Student: Here is the target, a phage protein: MSDKQINYEAIGRCKVLLDKIKVQHLERSKAINELRAVIYSLHQKGNINHVPPEVVVFDTESLTFLVDKIGRTDSDLMRAVSEYNNWCHEAGEKPVKLIEVE

And here is the starting binder, a nanobody: EVQLVESGGGLVQPGGSLRLSCAASGFTFDKSLMSWVRQAPGKGLEWVATILYDGSSTDYVDSVKGRFTISRDNAKKSLYLQMNSLRAEDTAVYYCAKGGRGPERIKSRGQGTLVTVSS

Folding the sequences together gives this model.
Amino acid sequence: MSDKQINYEAIGRCKVLLDKIKVQHLERSKAINELRAVIYSLHQKGNINHVPPEVVVFDTESLTFLVDKIGRTDSDLMRAVSEYNNWCHEAGEKPVKLIEVE
Amino acid sequence: EVQLVESGGGLVQPGGSLRLSCAASGFTFDKSLMSWVRQAPGKGLEWVATILYDGSSTDYVDSVKGRFTISRDNAKKSLYLQMNSLRAEDTAVYYCAKGGRGPERIKSRGQGTLVTVSS
């Protein structure tokens, strides 16, 4: 419930946090696409074209790096959403909804 | 055998810039994840940045984001770190490393190059 005075701090913070959420969502999307590209290349350009006695060597460290990057960008996004949802009522704004994929 | 040779360190004032280079040999550089790590005096190893084998993806520790840029030239088998807006807390020995984030993921590293940021 807003009081009789406008909370300009909350309005300002929510505006900045919404922009941060948009940026962080894009960063997570980019990290996911980077992983997809590496997996596609390993499978299409390597794995399906060589069978024993030829065995393709993979750099699994690169896969670990990309999975970790997805985790970090997701954490940054969730933190920004949480911060926005902590301020949104004071700013007269609706919270950001978190939706789980079935 | 893996060999990594760092260069480009030195003494610089706060706000200054340095570019570190690393010459790599003895492994397939263009298929390897590469990192920069650093060790401040009396401190443990700290991960700084990592770059994917083809340069298409990078990541940085939060304290250097926006100031440092990792890059690679696979034709020259070279790794680079452009360091801008240097601060006293960036003072460390910088190591070129084969491997990812974290000390347990570093497979090999060079002898290091000293960066001193002091007024």

Where is the site?

Tutor: It is mostly helical. Target Val38, Leu42, Phe65 and Leu66 offer hydrophobic surface, alongside Ser62 and the charged Glu34, Glu61, Asp68, Lys69 and Arg72. A target loop adds Val57, Phe58 and Asp59. Numbering runs sequentially along each chain, without an antibody scheme. All structures and binding outcomes here are computed, not measured.

Student: The first mutant makes Y53R in CDR2, with G99D and R105Q in CDR3. The start has no reliable pose, so the old contacts are unknown. True or false: predicted binding changes very little against the reference, meaning the best design so far.

Tutor: False; it deteriorates. The mutant has no reliable pose either, so contacts cannot explain why.

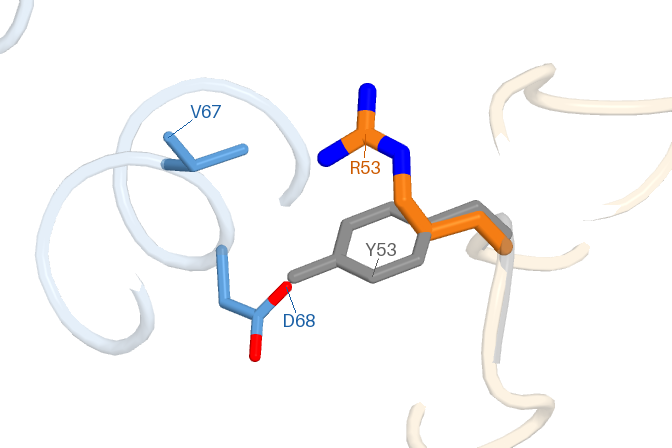
Y53R near target Val67 and Asp68, with the old side chain gray, the new one orange and target residues blue. These views use one predicted model apiece and draw its polar contacts as dashes; only those that persist from model to model count as bonds in the text.

Student: Do L33M, T50F and R101D, one in each CDR of that same unplaced start, make it stickier?

Tutor: No, it is predicted to be less sticky. Its placement stays uncertain, and no single edit can be blamed.

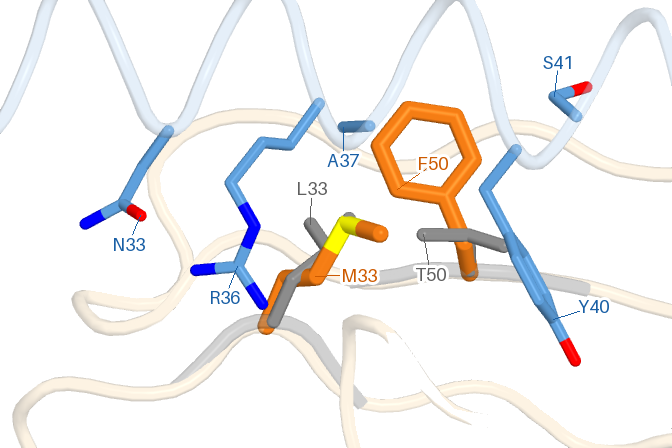
L33M and T50F with target Asn33, Arg36, Ala37, Tyr40 and Ser41.

Student: Binder Lys107 in CDR3 has no known contacts. Is the K107R mutant a weaker or stronger partner?

Tutor: Weaker, the prediction suggests. The positive charge is preserved, and without a dependable pose the cause is unclear.

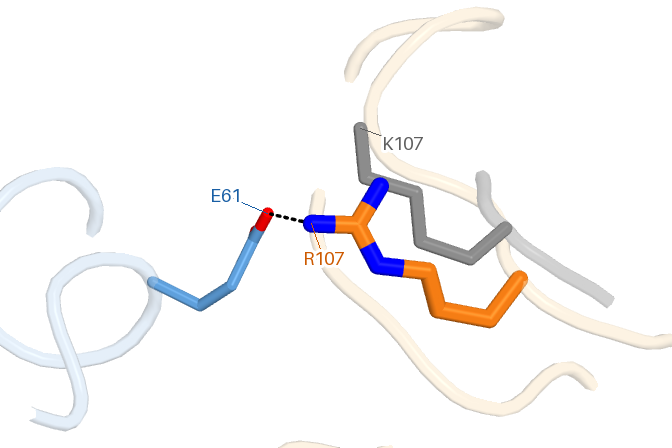
K107R beside target Glu61.

Student: K31L in CDR1 and K107H replace two lysines whose partners are unknown. Is that an improvement over the reference?

Tutor: Yes, a predicted improvement, and it becomes the reference. A pose emerges, with binder Leu31 grazing target Val57 and Asp59, and binder His107 just reaching target Glu61. Leucine may suit the partly hydrophobic loop better than lysine, but these contacts are faint and either edit could be responsible.

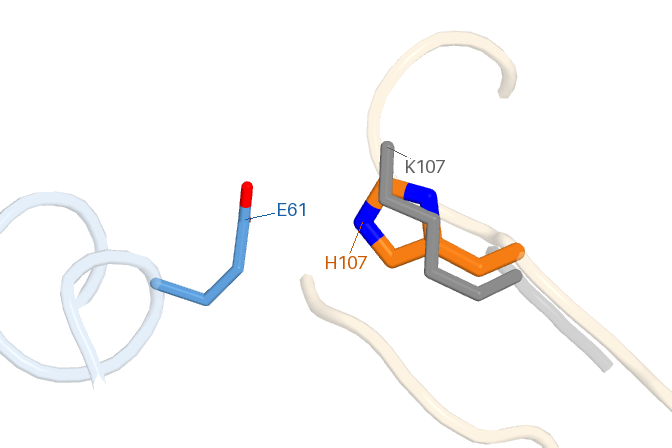
K107H beside target Glu61.

Student: Binder Tyr53 now rests against target Ser62, and binder Arg105 against target Thr64. Are Y53L and R105N likely to reinforce the interaction?

Tutor: No, they are predicted to undermine it badly. The binder no longer has a clear placement. Losing the aromatic ring, the long cationic side chain or both may be the cause.

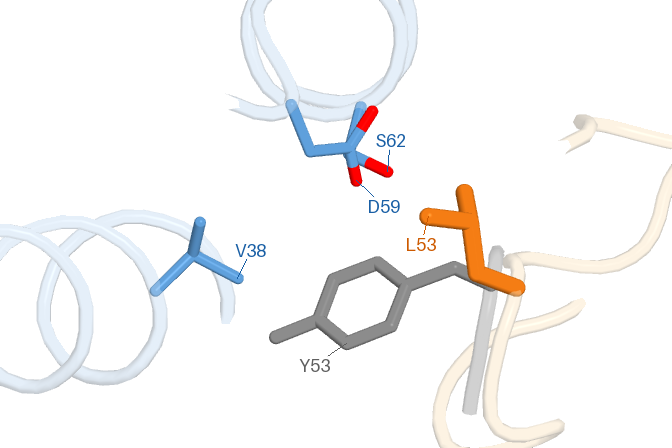
Y53L with target Val38, Asp59 and Ser62.

Student: Next come S57G, T58R and R101N. In CDR2, Ser57 hydrogen-bonds to target Glu34 and Lys69, and the Thr58 backbone bonds to that same lysine. Binder Arg101 lies against target Arg72, a like charge. Does the modelled complex tighten or loosen?

Tutor: It loosens greatly, leaving no trustworthy pose. Any relief of charge repulsion is perhaps outweighed by losing serine's hydrogen bonds and putting an arginine near target Lys69.

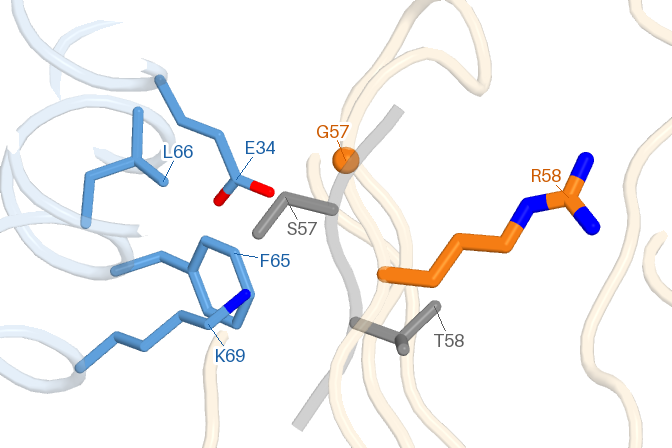
S57G and T58R with target Glu34, Phe65, Leu66 and Lys69.

Student: Leu52 in CDR2 sits against target Ser62, Phe65 and Leu66. True or false: L52I changes predicted binding very little.

Tutor: False; it improves, and the edit joins the reference. Ile52 touches the same residues, but other contacts appear. Binder Tyr53 gains contact with target Asp59 and a backbone hydrogen bond with target Ser62, while binder Arg105 forms a salt bridge with target Asp68. Isoleucine branches closer to the backbone, which may seat the binder better while keeping this position hydrophobic.

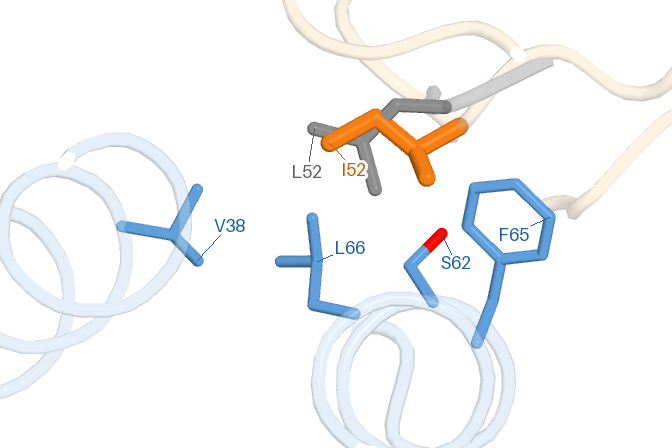
L52I among target Val38, Ser62, Phe65 and Leu66.

Student: Binder Ser57 still bonds to target Glu34 and Lys69, Arg105 has its salt bridge, and neighbouring Ile106 makes no lasting target contact. Do S57K, R105K and I106L make the binder stickier?

Tutor: Yes, stickier in the model, and all three enter the reference. Lys57 gives up serine's hydrogen bonds and lies along target Glu34, Val38 and Leu66. Lys105 keeps the bridge, and Leu106 remains without a steady partner.

Elsewhere, binder Leu33, Tyr53 and Asp59 gain contact with target Ser62, Phe58 and Lys69, respectively. Binder Ile52 leaves target Phe65, and binder Thr58 loses its backbone bond. Lysine's long hydrocarbon stem plausibly covers hydrophobic surface that serine cannot reach, though this mutant does not isolate that effect.

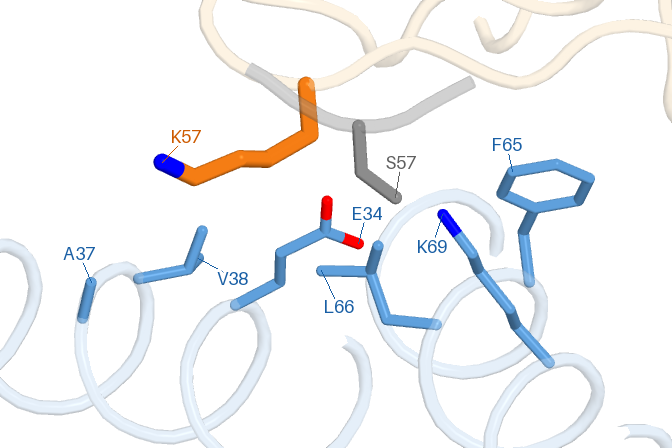
S57K with target Glu34, Val38, Leu66 and Lys69.

Student: Consider L31Y, L33T and G99Y. In CDR1, Leu31 leans on target Val57 and Phe58, while Leu33 touches target Glu61, Ser62 and Phe65 and makes a backbone hydrogen bond with target Asp59. Binder Gly99 only brushes target Glu61. Is this a weaker or stronger partner?

Tutor: Much weaker, by the prediction, with no settled pose. Threonine may cover too little of leucine's footprint, or either tyrosine may crowd the interface.

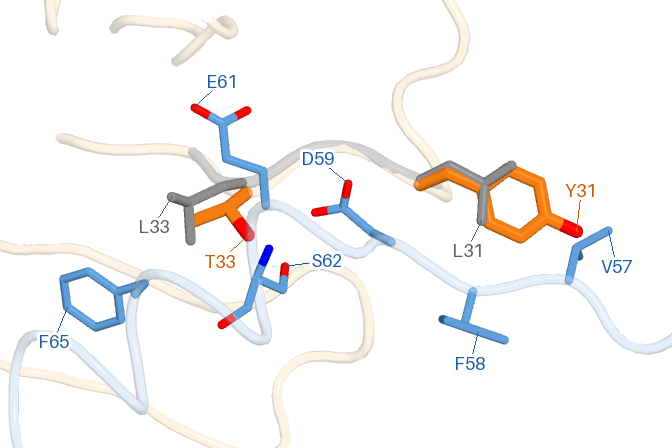
L33T and L31Y overlaid on the reference pose, with target Val57, Phe58, Ser62 and Phe65.

Student: Binder His107 presses against target Glu61 and hydrogen-bonds to it. Is H107N an improvement?

Tutor: No, it is a large predicted step backward, and the pose becomes uncertain. Asparagine can also donate a hydrogen bond, so histidine's reach and ring shape probably matter.

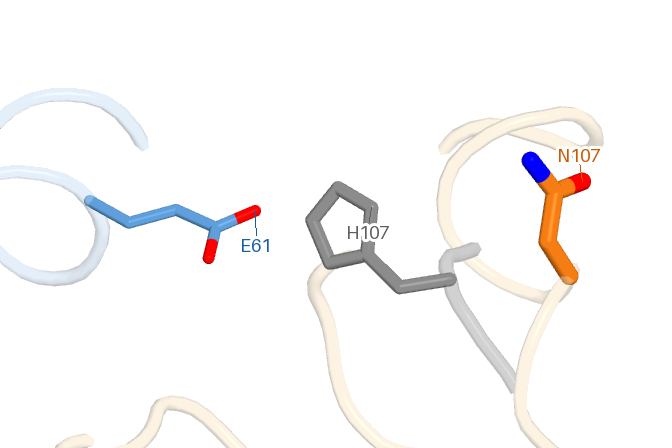
H107N overlaid on the reference pose, beside target Glu61.

Student: Binder Leu31 touches target Val57 and Phe58, binder Lys57 spans target Glu34, Val38 and Leu66, and binder His107 holds target Glu61. Are L31F, K57S and H107K likely to reinforce the interaction?

Tutor: No, it is expected to be severely undermined. Phe31 retains only target Val57. Ser57 recovers its hydrogen bonds but leaves target Val38 and Leu66, and Lys107 forms a salt bridge with target Glu61.

Binder Ile52 and Thr58 regain their earlier contacts, while binder Leu33 loses target Ser62 and binder Asp59 loses its packing and salt bridge with target Lys69. The added polar bonds apparently do not repay these losses, though the blame cannot be divided among the edits.

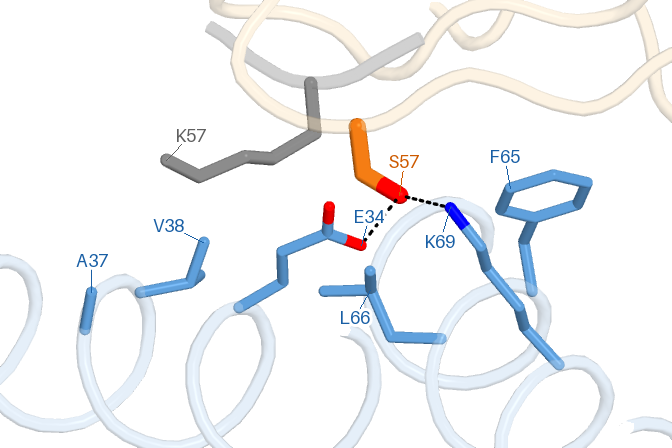
K57S with target Glu34, Val38, Leu66 and Lys69.

Student: Binder Tyr53 nestles against target Phe58, Asp59 and Ser62, with a backbone hydrogen bond to that serine. Does Y53D tighten or loosen the modelled complex?

Tutor: It loosens it sharply, and no convincing pose remains. Aspartate removes a broad ring and puts negative charge near target Asp59, both plausible penalties.

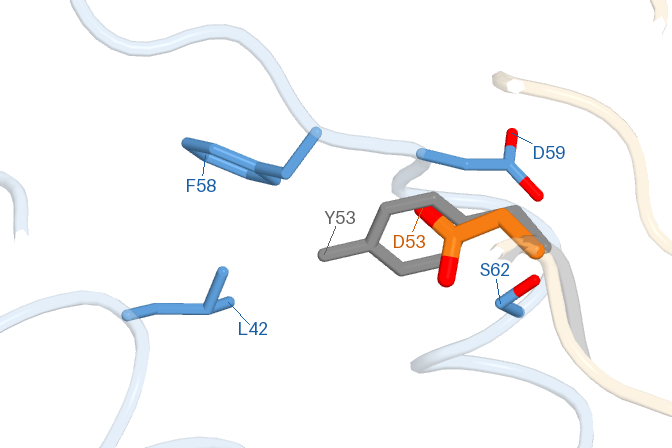
Y53D overlaid on the reference pose, with target Leu42, Phe58, Asp59 and Ser62.

Student: Binder Leu33 fits against target Glu61, Ser62 and Phe65. True or false: L33F changes predicted binding very little.

Tutor: False; it deteriorates greatly, and the binder cannot be placed with confidence. Phenylalanine is also hydrophobic, so the likely problem is its larger, rigid shape.

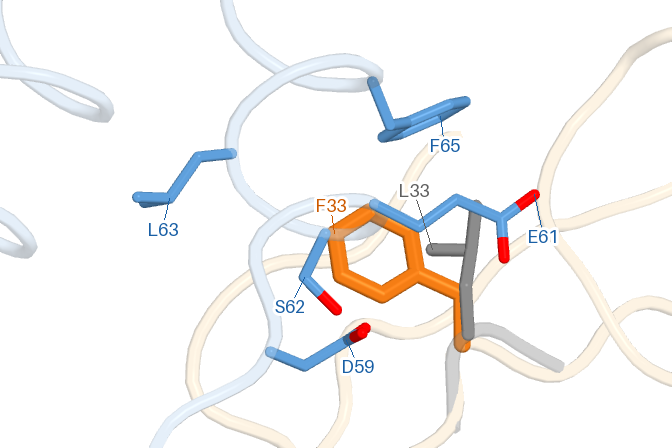
L33F overlaid on the reference pose, with target Glu61, Ser62 and Phe65.

Student: Beside that leucine, binder Ser32 skims target Asp59, while binder Ile52 contacts target Ser62 and Leu66. Do S32T, L33A and I52E make the binder stickier?

Tutor: No, far less sticky in the model, with no dependable pose. Alanine may leave a gap, and glutamate may bury a charge against hydrophobic surface. The threonine could contribute too.

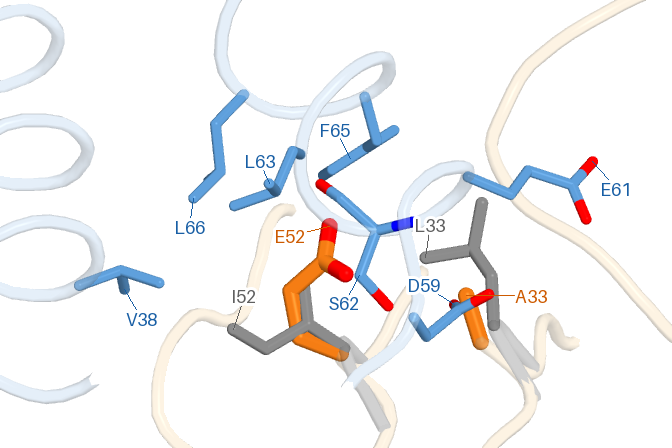
L33A and I52E overlaid on the reference pose, with target Ser62, Phe65 and Leu66.

Student: What about S32G alone, at that light contact with target Asp59? Is it a weaker or stronger partner?

Tutor: Far weaker, it appears from the prediction, and its placement is unresolved. So faint a contact hardly explains this. Glycine might make CDR1 too flexible to position Leu31 and Leu33.

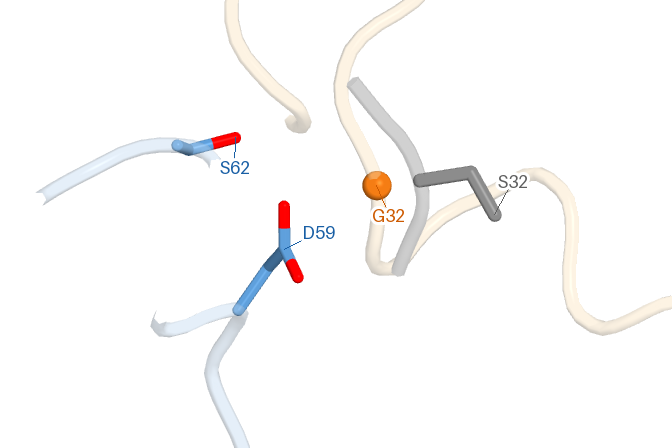
S32G overlaid on the reference pose, with target Asp59 and Ser62.

Student: Binder Lys57 covers target Glu34, Val38 and Leu66, and binder Arg101 still meets target Arg72. Is K57Y with R101Y an improvement?

Tutor: No, it is a major predicted step backward, without a clear pose. Tyrosine may fit poorly where lysine offers flexibility and a positive charge near target Glu34, or Arg101 may be useful despite the repulsion.

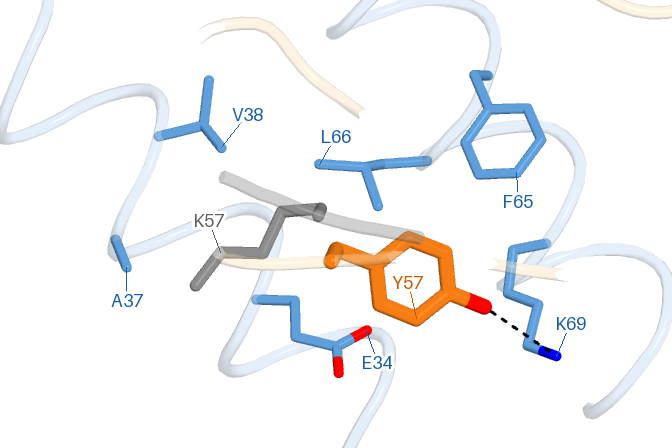
K57Y with target Glu34, Val38, Leu66 and Lys69.

Student: Which design is best overall?

Tutor: The reference carrying K31L, L52I, S57K, R105K, I106L and K107H. It is predicted to bind far better than the start, with moderate confidence in its interface.

Its sequence is: EVQLVESGGGLVQPGGSLRLSCAASGFTFDLSLMSWVRQAPGKGLEWVATIIYDGSKTDYVDSVKGRFTISRDNAKKSLYLQMNSLRAEDTAVYYCAKGGRGPEKLHSRGQGTLVTVSS

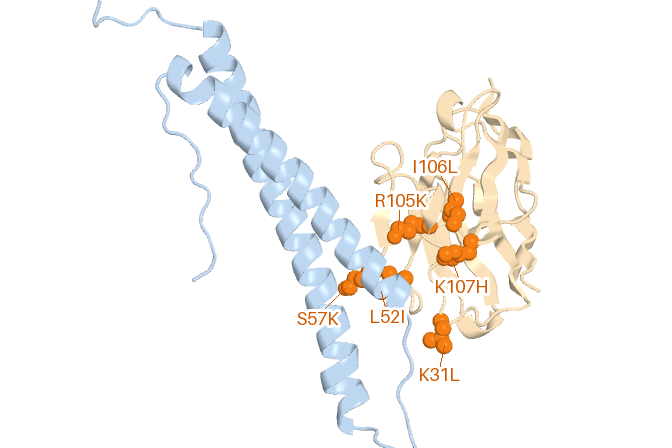
The final complex, with the target pale blue, the binder pale orange and side chains that differ from the start as orange spheres.

Student: What does this target want from a binder?

Tutor: The predictions favor a closely fitted hydrophobic centre. Binder Leu31 and Tyr53 cover the target loop around Phe58, while binder Leu33, Thr50 and Ile52 cover the target helix bearing Ser62, Phe65 and Leu66. Single edits support leucine over phenylalanine at 33, isoleucine over leucine at 52, and tyrosine over aspartate at 53.

Around that centre, they favor binder His107 against target Glu61 and, less certainly, a long lysine at 57 across target Glu34, Val38 and Leu66. A positive residue at 105 pairs with target Asp68, and binder Asp59 with target Lys69 and Arg72, though neither position is tested alone.

They disfavor glycine at binder position 32, asparagine at 107, resizing Leu33 and putting acids in the centre. They also caution against giving up fitted packing just to add polar bonds.